The surface this binder covers is a patch of helices, with a proline-rich loop alongside, on a DUF3806 domain-containing protein from Streptosporangiaceae. The binder is an 87-residue minibinder that meets it with its first and third helices. All structures and changes in binding described here are predicted, and none is measured.

Target sequence: MIRINIEETTMGAKAQQDPPPSDAETAAHMRDLAELFVEHSRADGYSFDWDPAFIHHLDNYCTEFVAAKPSPEVTHSVILSAGAYLGEMIVRTCGWRWVYCTNEKAAAVESPDGVRGYPHNKVAKRIHEGTTHDLEAFFKYAATGEAPRGSAARVTKPSWWRRLRSRS

Starting binder: QRRRRRFLEEYFEILAELLEVFFDGDADEEREREAIRKLEELIESAPDFDPLILRVLEKYLKVLKRMMRSLRERRRARRRRRRRRRR

Modelled complex:
Amino acid sequence: MIRINIEETTMGAKAQQDPPPSDAETAAHMRDLAELFVEHSRADGYSFDWDPAFIHHLDNYCTEFVAAKPSPEVTHSVILSAGAYLGEMIVRTCGWRWVYCTNEKAAAVESPDGVRGYPHNKVAKRIHEGTTHDLEAFFKYAATGEAPRGSAARVTKPSWWRRLRSRS
Amino acid sequence: QRRRRRFLEEYFEILAELLEVFFDGDADEEREREAIRKLEELIESAPDFDPLILRVLEKYLKVLKRMMRSLRERRRARRRRRRRRRR
Repeated sequence: MIRINIEETTMGAKAQQDPPPSDAETAAHMRDLAELFVEHSRADGYSFDWDPAFIHHLDNYCTEFVAAKPSPEVTHSVILSAGAYLGEMIVRTCGWRWVYCTNEKAAAVESPDGVRGYPHNKVAKRIHEGTTHDLEAFFKYAATGEAPRGSAARVTKPSWWRRLRSRS
Repeated sequence: QRRRRRFLEEYFEILAELLEVFFDGDADEEREREAIRKLEELIESAPDFDPLILRVLEKYLKVLKRMMRSLRERRRARRRRRRRRRR
């Protein structure tokens, strides 16, 4: 009987992949995306800043964003930029750092103790699953240094923008 | 307003495609260049938007170009290391 182990597909899942970004490259790109979120949100009437007090405004932003029933394409872009903003605030305020996680094909923020959080996935859950995924609580948890081990985010490759095209 | 909606749908569809390429790495450089050209052409032909919205769209393109340039530099560095290993 031929054995197939699902767990053996974690590394190298995408053959002929481009070389992964360094942690430094990841940090630079996440900063760019975070700055884009700040500018984007101003067009929506928000005044985000780099003061951690603005994190609670991020929860309000997500509530209003969902209520506007955005397209999947806009949603993906907001998850990317708002997640970058949340992560960059954790970096600036809590002394964590951006890292690229090859297995997850995702950017994460990592504490000095090696605890990882996935701010893009947290924003995605807030948008898709609602207020049970409190972004301010996520930030405060990172700030206290009491992040639980194994709170790894599932990186679900969104395909909803492709389904939108077929529904046209 | 109908033209604006069609424009935004097309713009973000192409943007999402390029972001997928950046993270998944499964497209070639010609496809990447064509997608960027298409975003540039869309911005040049943009309907009458609020200037603030148009600036946001231009900033998305700028960030995306940086990300794609970074990807291309990684591809070059990989080729240089493979050549050195063959020597």

Each round applies mutations chosen by a script to the template, the best design so far, and compares the two. The target's residues are marked as such, and all others belong to the binder.

## Round 1: R74I

What happens when isoleucine replaces an arginine in helix 3?

Result: A large predicted loss. R74 lies along target P19, P20 and P21, hydrogen-bonds to the P19 backbone and forms a salt bridge with target E25. Isoleucine lacks the reach, charge and hydrogen-bond donors for this job, which probably explains why the variant cannot be placed reliably. The template stays.

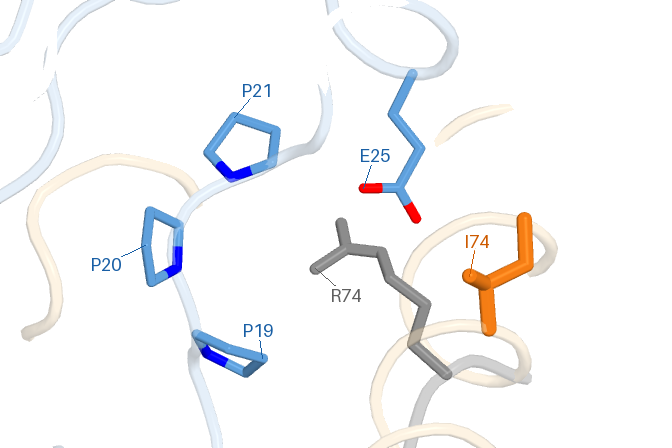
R74I beside target P19, P20, P21 and E25, with the old side chain gray, the new one orange and target residues blue. Dashes in these pictures mark polar contacts in a single prediction; the text follows the consensus of the predictions, so the two can differ.

## Round 2: M67Q

How does glutamine compare with methionine in helix 3?

Result: The variant ranks far lower and is dropped. M67 rests against target H29, whereas the glutamine version has no dependable binding geometry. The side chains are similar in length, so methionine's nonpolar character seems to be what counts against the histidine ring.

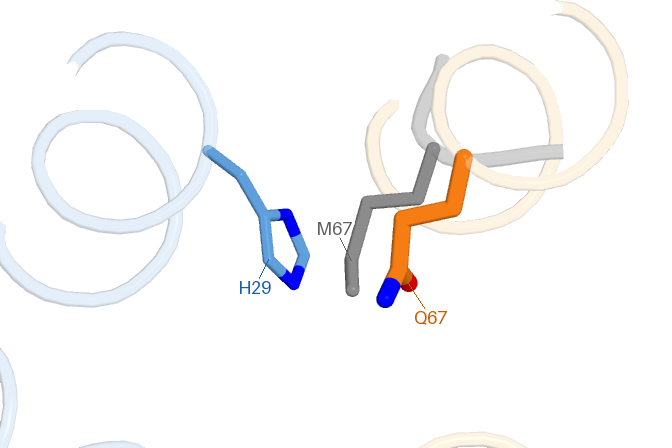
M67Q with target H29.

## Round 3: E20H

What does trading glutamate for histidine do in helix 1?

Result: The ranking is essentially unchanged, and so the template is retained. E20 has no consistent partner, and H20 only grazes target H76. Other contacts reshuffle: A16 replaces F12 against target E73, Y60 trades target S77 for H40, and L52 leaves target A43. Position 20 appears peripheral.

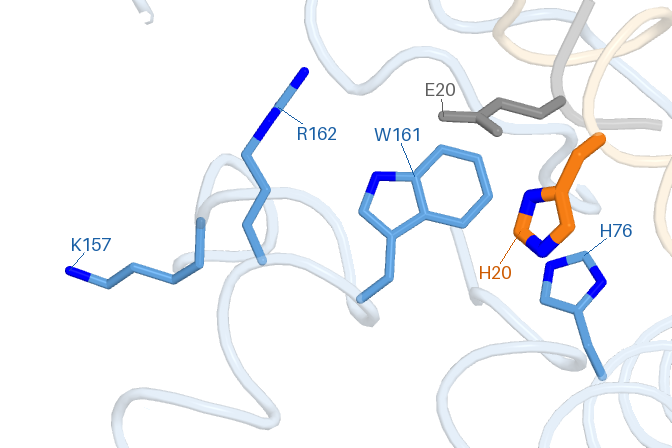
E20H with target H76, K157, W161 and R162.

## Round 4: V63A

How does the design respond to alanine in place of a helix 3 valine?

Result: It underperforms badly in silico, and valine stays. V63 fits against target D32 and L33. Alanine suits a helix but is two methyl groups smaller, and probably leaves a gap. With it, the binder's placement becomes uncertain.

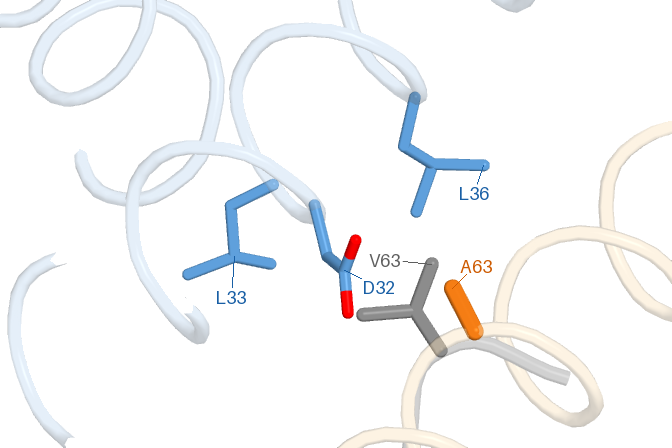
V63A with target D32, L33 and L36.

## Round 5: Y60N

What follows when a helix 3 tyrosine becomes asparagine?

Result: The calculation strongly disfavors it. Y60 spans target L36 and S77, which belong to different helical stretches. A short amide presumably cannot cover the leucine or bridge that distance as a ring does, and no trustworthy complex emerges. The template keeps Y60.

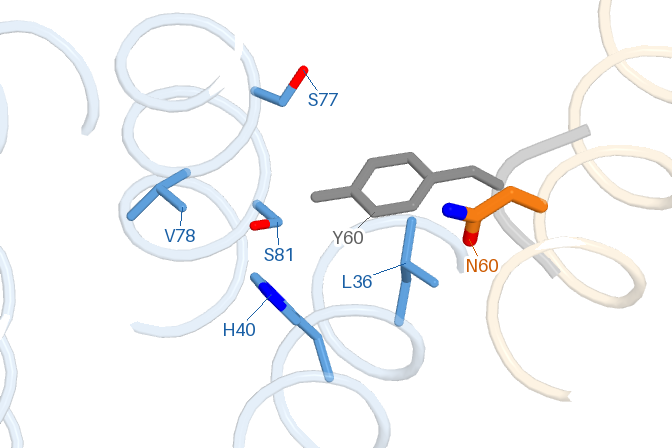
Y60N, with the variant laid onto the template's pose, beside target L36, H40, S77, V78 and S81.

## Round 6: M67S

How does serine fare at position 67 of helix 3?

Result: Predicted affinity decreases sharply, so the mutation is discarded. Methionine's contact with target H29 gives way to a poorly defined complex. With both a long and a short polar residue disfavored, this position seems to need nonpolar bulk.

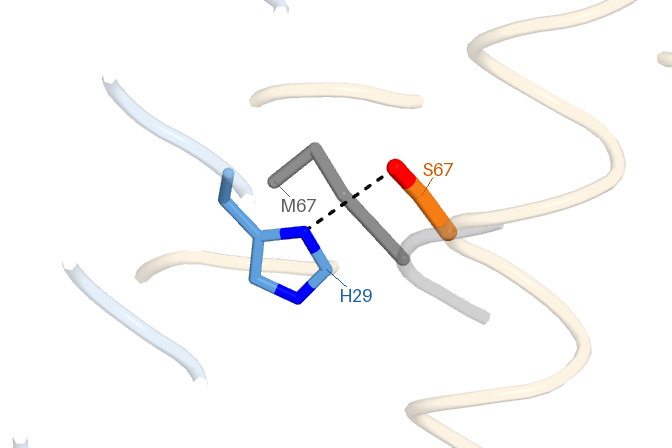
M67S with target H29.

## Round 7: F23I, D24S, R75H

What is the joint effect of two mutations at the end of helix 1 and one in helix 3?

Result: The trio ranks much lower, and none is kept. In the template, F23 touches target L80, D24 skims target K14, Q17 and K105, and R75 pairs with target D18. The variant has no reliable pose. Removing either the aromatic ring or the salt bridge could be costly, but no mutation can be singled out.

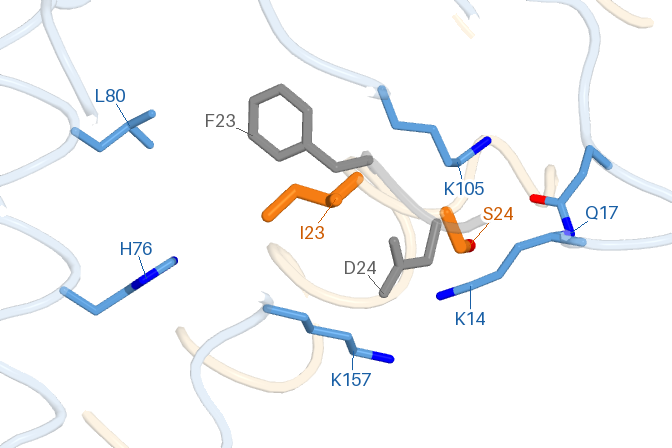
F23I and D24S, with the variant laid onto the template's pose, beside target K14, Q17, H76, L80, K105 and K157.

## Round 8: G25A

What does an added methyl group do in the loop after helix 1?

Result: A predicted loss, leaving the template as it is. G25 only brushes target Q17 and D18, yet the alanine variant cannot be positioned with confidence. Such light contacts explain little. Glycine may allow a backbone turn that alanine strains.

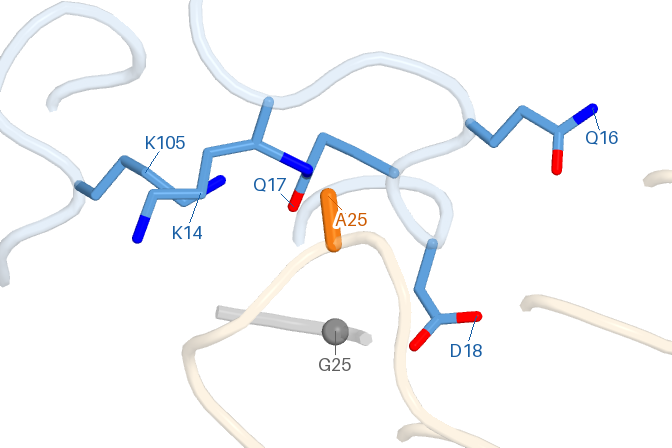
G25A, with the variant laid onto the template's pose, beside target K14, Q16, Q17, D18 and K105.

## Round 9: E13K

What comes of reversing a charge in helix 1?

Result: Predicted affinity increases, and this becomes the template. E13 puts a negative charge near target E73, while K13 settles against that glutamate. No salt bridge appears, so relief of repulsion is the likely reason. Elsewhere, V56 gains target E39, Y60 loses target S77, and R66 sits less snugly against target D32.

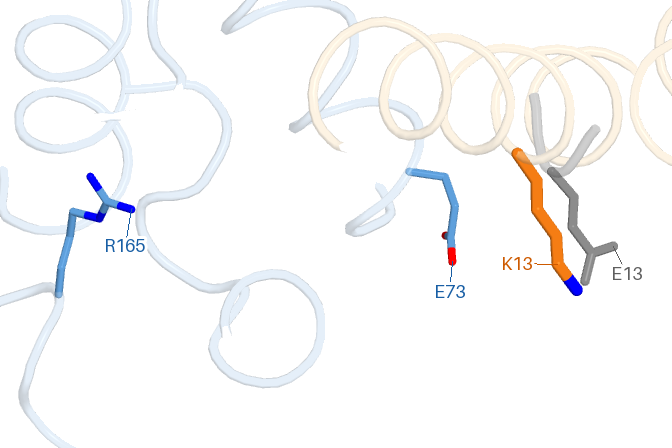
E13K with target E73 and R165.

## Round 10: D24N

How does swapping aspartate for its amide play out at the end of helix 1?

Result: The calculation favors it, and N24 joins the template. In the current model, D24 forms a salt bridge with target R3, while N24 merely grazes target Q17 and K105. K59 gains contact with target L36, and R55 loses a salt bridge to target E39. With salt bridges disappearing, the contacts offer no clear explanation for the gain.

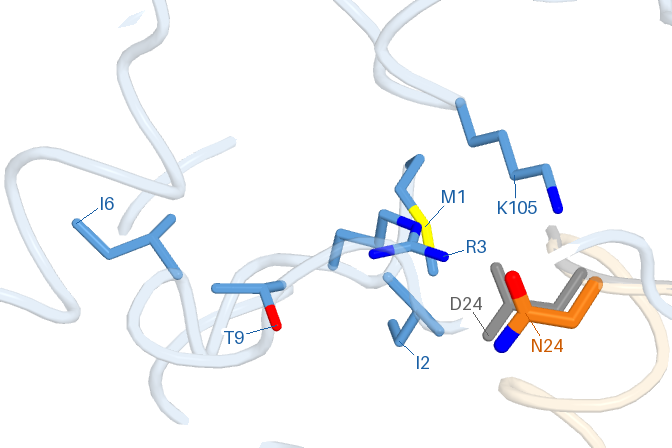
D24N with target M1, I2, R3, I6, T9 and K105.

## Round 11: L71S

What happens when a helix 3 leucine becomes serine?

Result: The design drops far down the ranking, so leucine remains. L71 leans on target D18 in the loop, and the serine variant finds no convincing placement. Even beside a charged residue, a nonpolar side chain can supply useful packing, and serine is probably too small to do so.

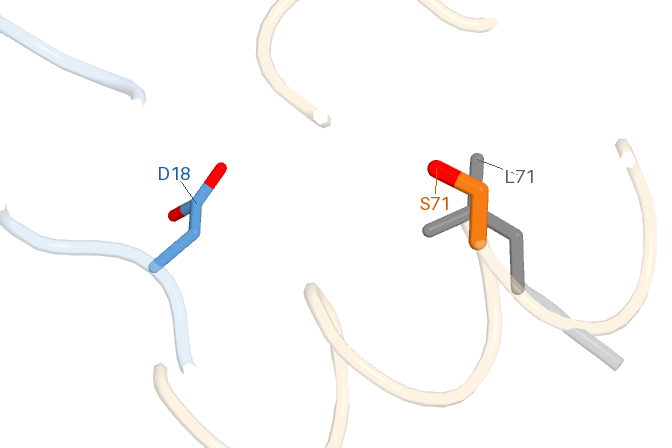
L71S with target D18.

## Round 12: R6V, A16S, M67F

How do two mutations in helix 1 and one in helix 3 perform together?

Result: They outperform the template in silico, and all three carry forward. M67 touches only target H29, but the broader F67 also reaches target D32 and L33, while V63 gives up L33. A16 rests on target H76, whereas S16 hydrogen-bonds to it and touches target E73. S70 gains a hydrogen bond to target H29, and position 6 has no lasting contact either way. Both the ring and the hydroxyl plausibly help, but their shares cannot be separated.

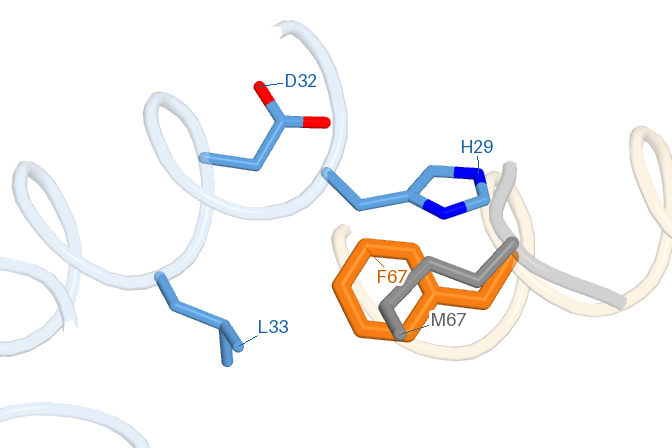
M67F with target H29, D32 and L33.

## Round 13: R66S

What is the effect of serine in place of this helix 3 arginine?

Result: A steep predicted loss, and the template stands. R66 lies against target D32 and forms a salt bridge with it, while S66 hardly reaches target H29 or D32. The binder shifts: F23 leaves target L80 for I4, N24 meets target I6, and K59 meets target E39. The charge pair likely helps hold the binder in register.

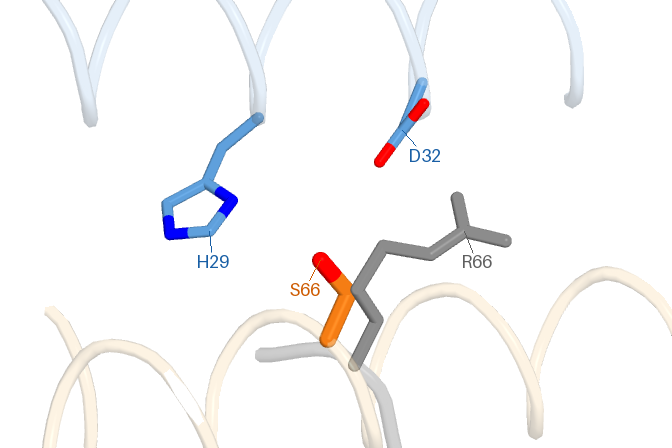
R66S with target H29 and D32.

## Round 14: F22L, F67A, R82A

What happens when F22 in helix 1 and F67 and R82 in helix 3 all get smaller?

Result: The combination is heavily disfavored by the calculation and is set aside. F22 contacts target H29, but L22 has no stable partner. A67 keeps target H29 while losing F67's contacts with D32 and L33. Position 82 makes no regular contact in either form. The pose moves, and S70 loses its hydrogen bond to target H29. Thinner packing around that histidine is a plausible cause, though no mutation is isolated.

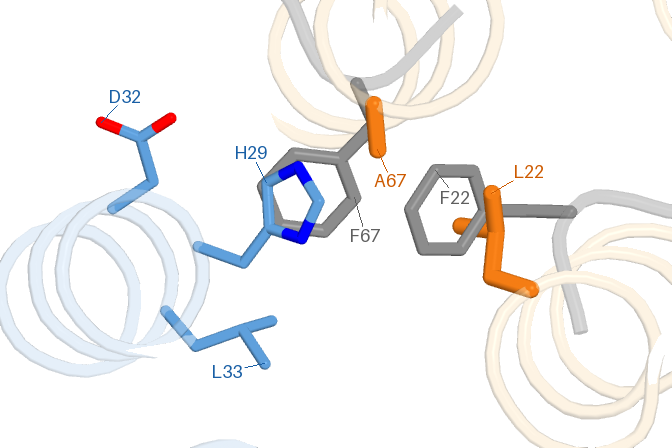
F67A and F22L with target H29, D32 and L33.

## Round 15: E17A

How does alanine compare with glutamate at this spot in helix 1?

Result: It ranks higher and enters the template. Neither residue touches the target consistently, so contacts do not account for the gain. Alanine may stabilize the helix, or less negative charge may suit the acidic residues of this site.

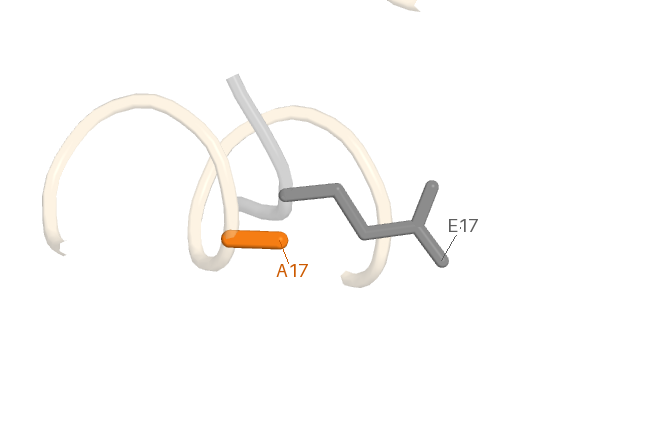
E17A, with no target residue close enough to be drawn.

## Round 16: R74Y

What does tyrosine do at position 74 of helix 3?

Result: Predicted affinity falls markedly, and R74 is retained. Its contacts with target P19, P20, P21 and E25 give way to an unresolved pose. Aromatic rings often stack well on proline, but tyrosine, like isoleucine, cannot form the salt bridge. Both results suggest that packing alone is insufficient here.

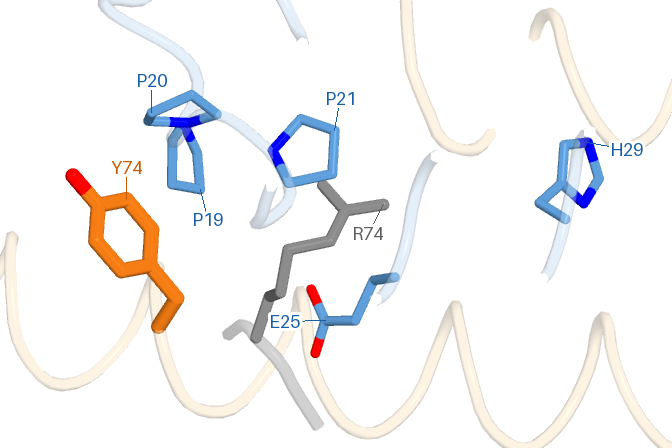
R74Y with target P19, P20, P21, E25 and H29.

## Round 17: F23W

How does a larger ring fare near the end of helix 1?

Result: The variant underperforms in silico and is not adopted. F23 contacts target M30 and L80, while W23 keeps M30 but exchanges L80 for target Y100. L19 gains target H76, and K13 loses target E73. The bigger ring may fit less well and nudge helix 1 out of position.

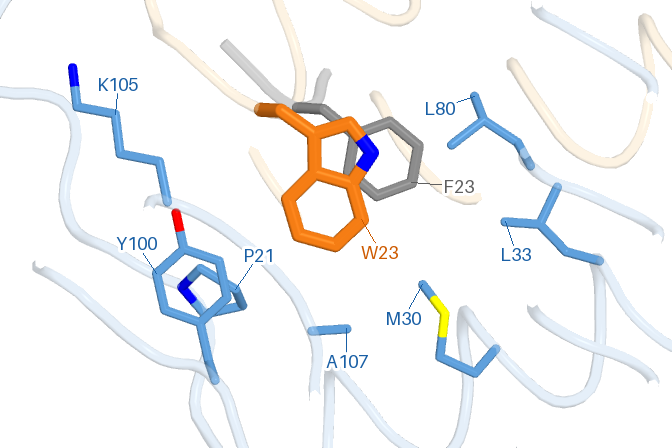
F23W with target P21, M30, L33, L80, Y100, K105 and A107.

## The final design

The best design is the template from round 15, carrying R6V, E13K, A16S, E17A, D24N and M67F. It ranks far above the start, and its interface is predicted with confidence.

Final binder: QRRRRVFLEEYFKILSALLEVFFNGDADEEREREAIRKLEELIESAPDFDPLILRVLEKYLKVLKRFMRSLRERRRARRRRRRRRRR

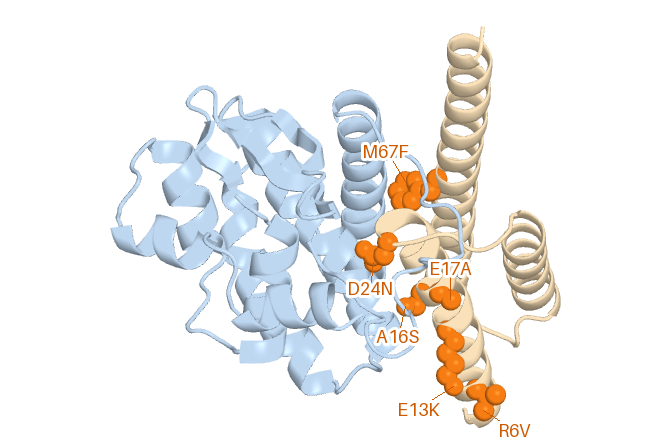
The final complex, with the target pale blue, the binder pale orange and side chains that differ from the start as orange spheres.

## What this target wants

Along helix 3, the predictions favor arginine at 74 for target E25 and the proline loop, and at 66 for target D32. They also favor substantial packing: Y60 against target L36, H40 and S77, V63 against target D32, a large nonpolar residue such as F67 over target H29 and L33, and L71 against target D18. R75 and R78 add modelled contacts to the loop, though neither is tested alone.

On helix 1, the predictions prefer lysine to glutamate at 13, beside target E73, and phenylalanine to tryptophan at 23, against target M30 and L80. F22 against target H29 and S16 bonded to target H76 fit the model but are tested only in combinations. A17, N24 and G25 are favored for less evident reasons.

The calculations argue against placing an acid beside target E73, replacing the arginines at 66 and 74 with uncharged residues, and putting small or polar side chains where helix 3 relies on packing.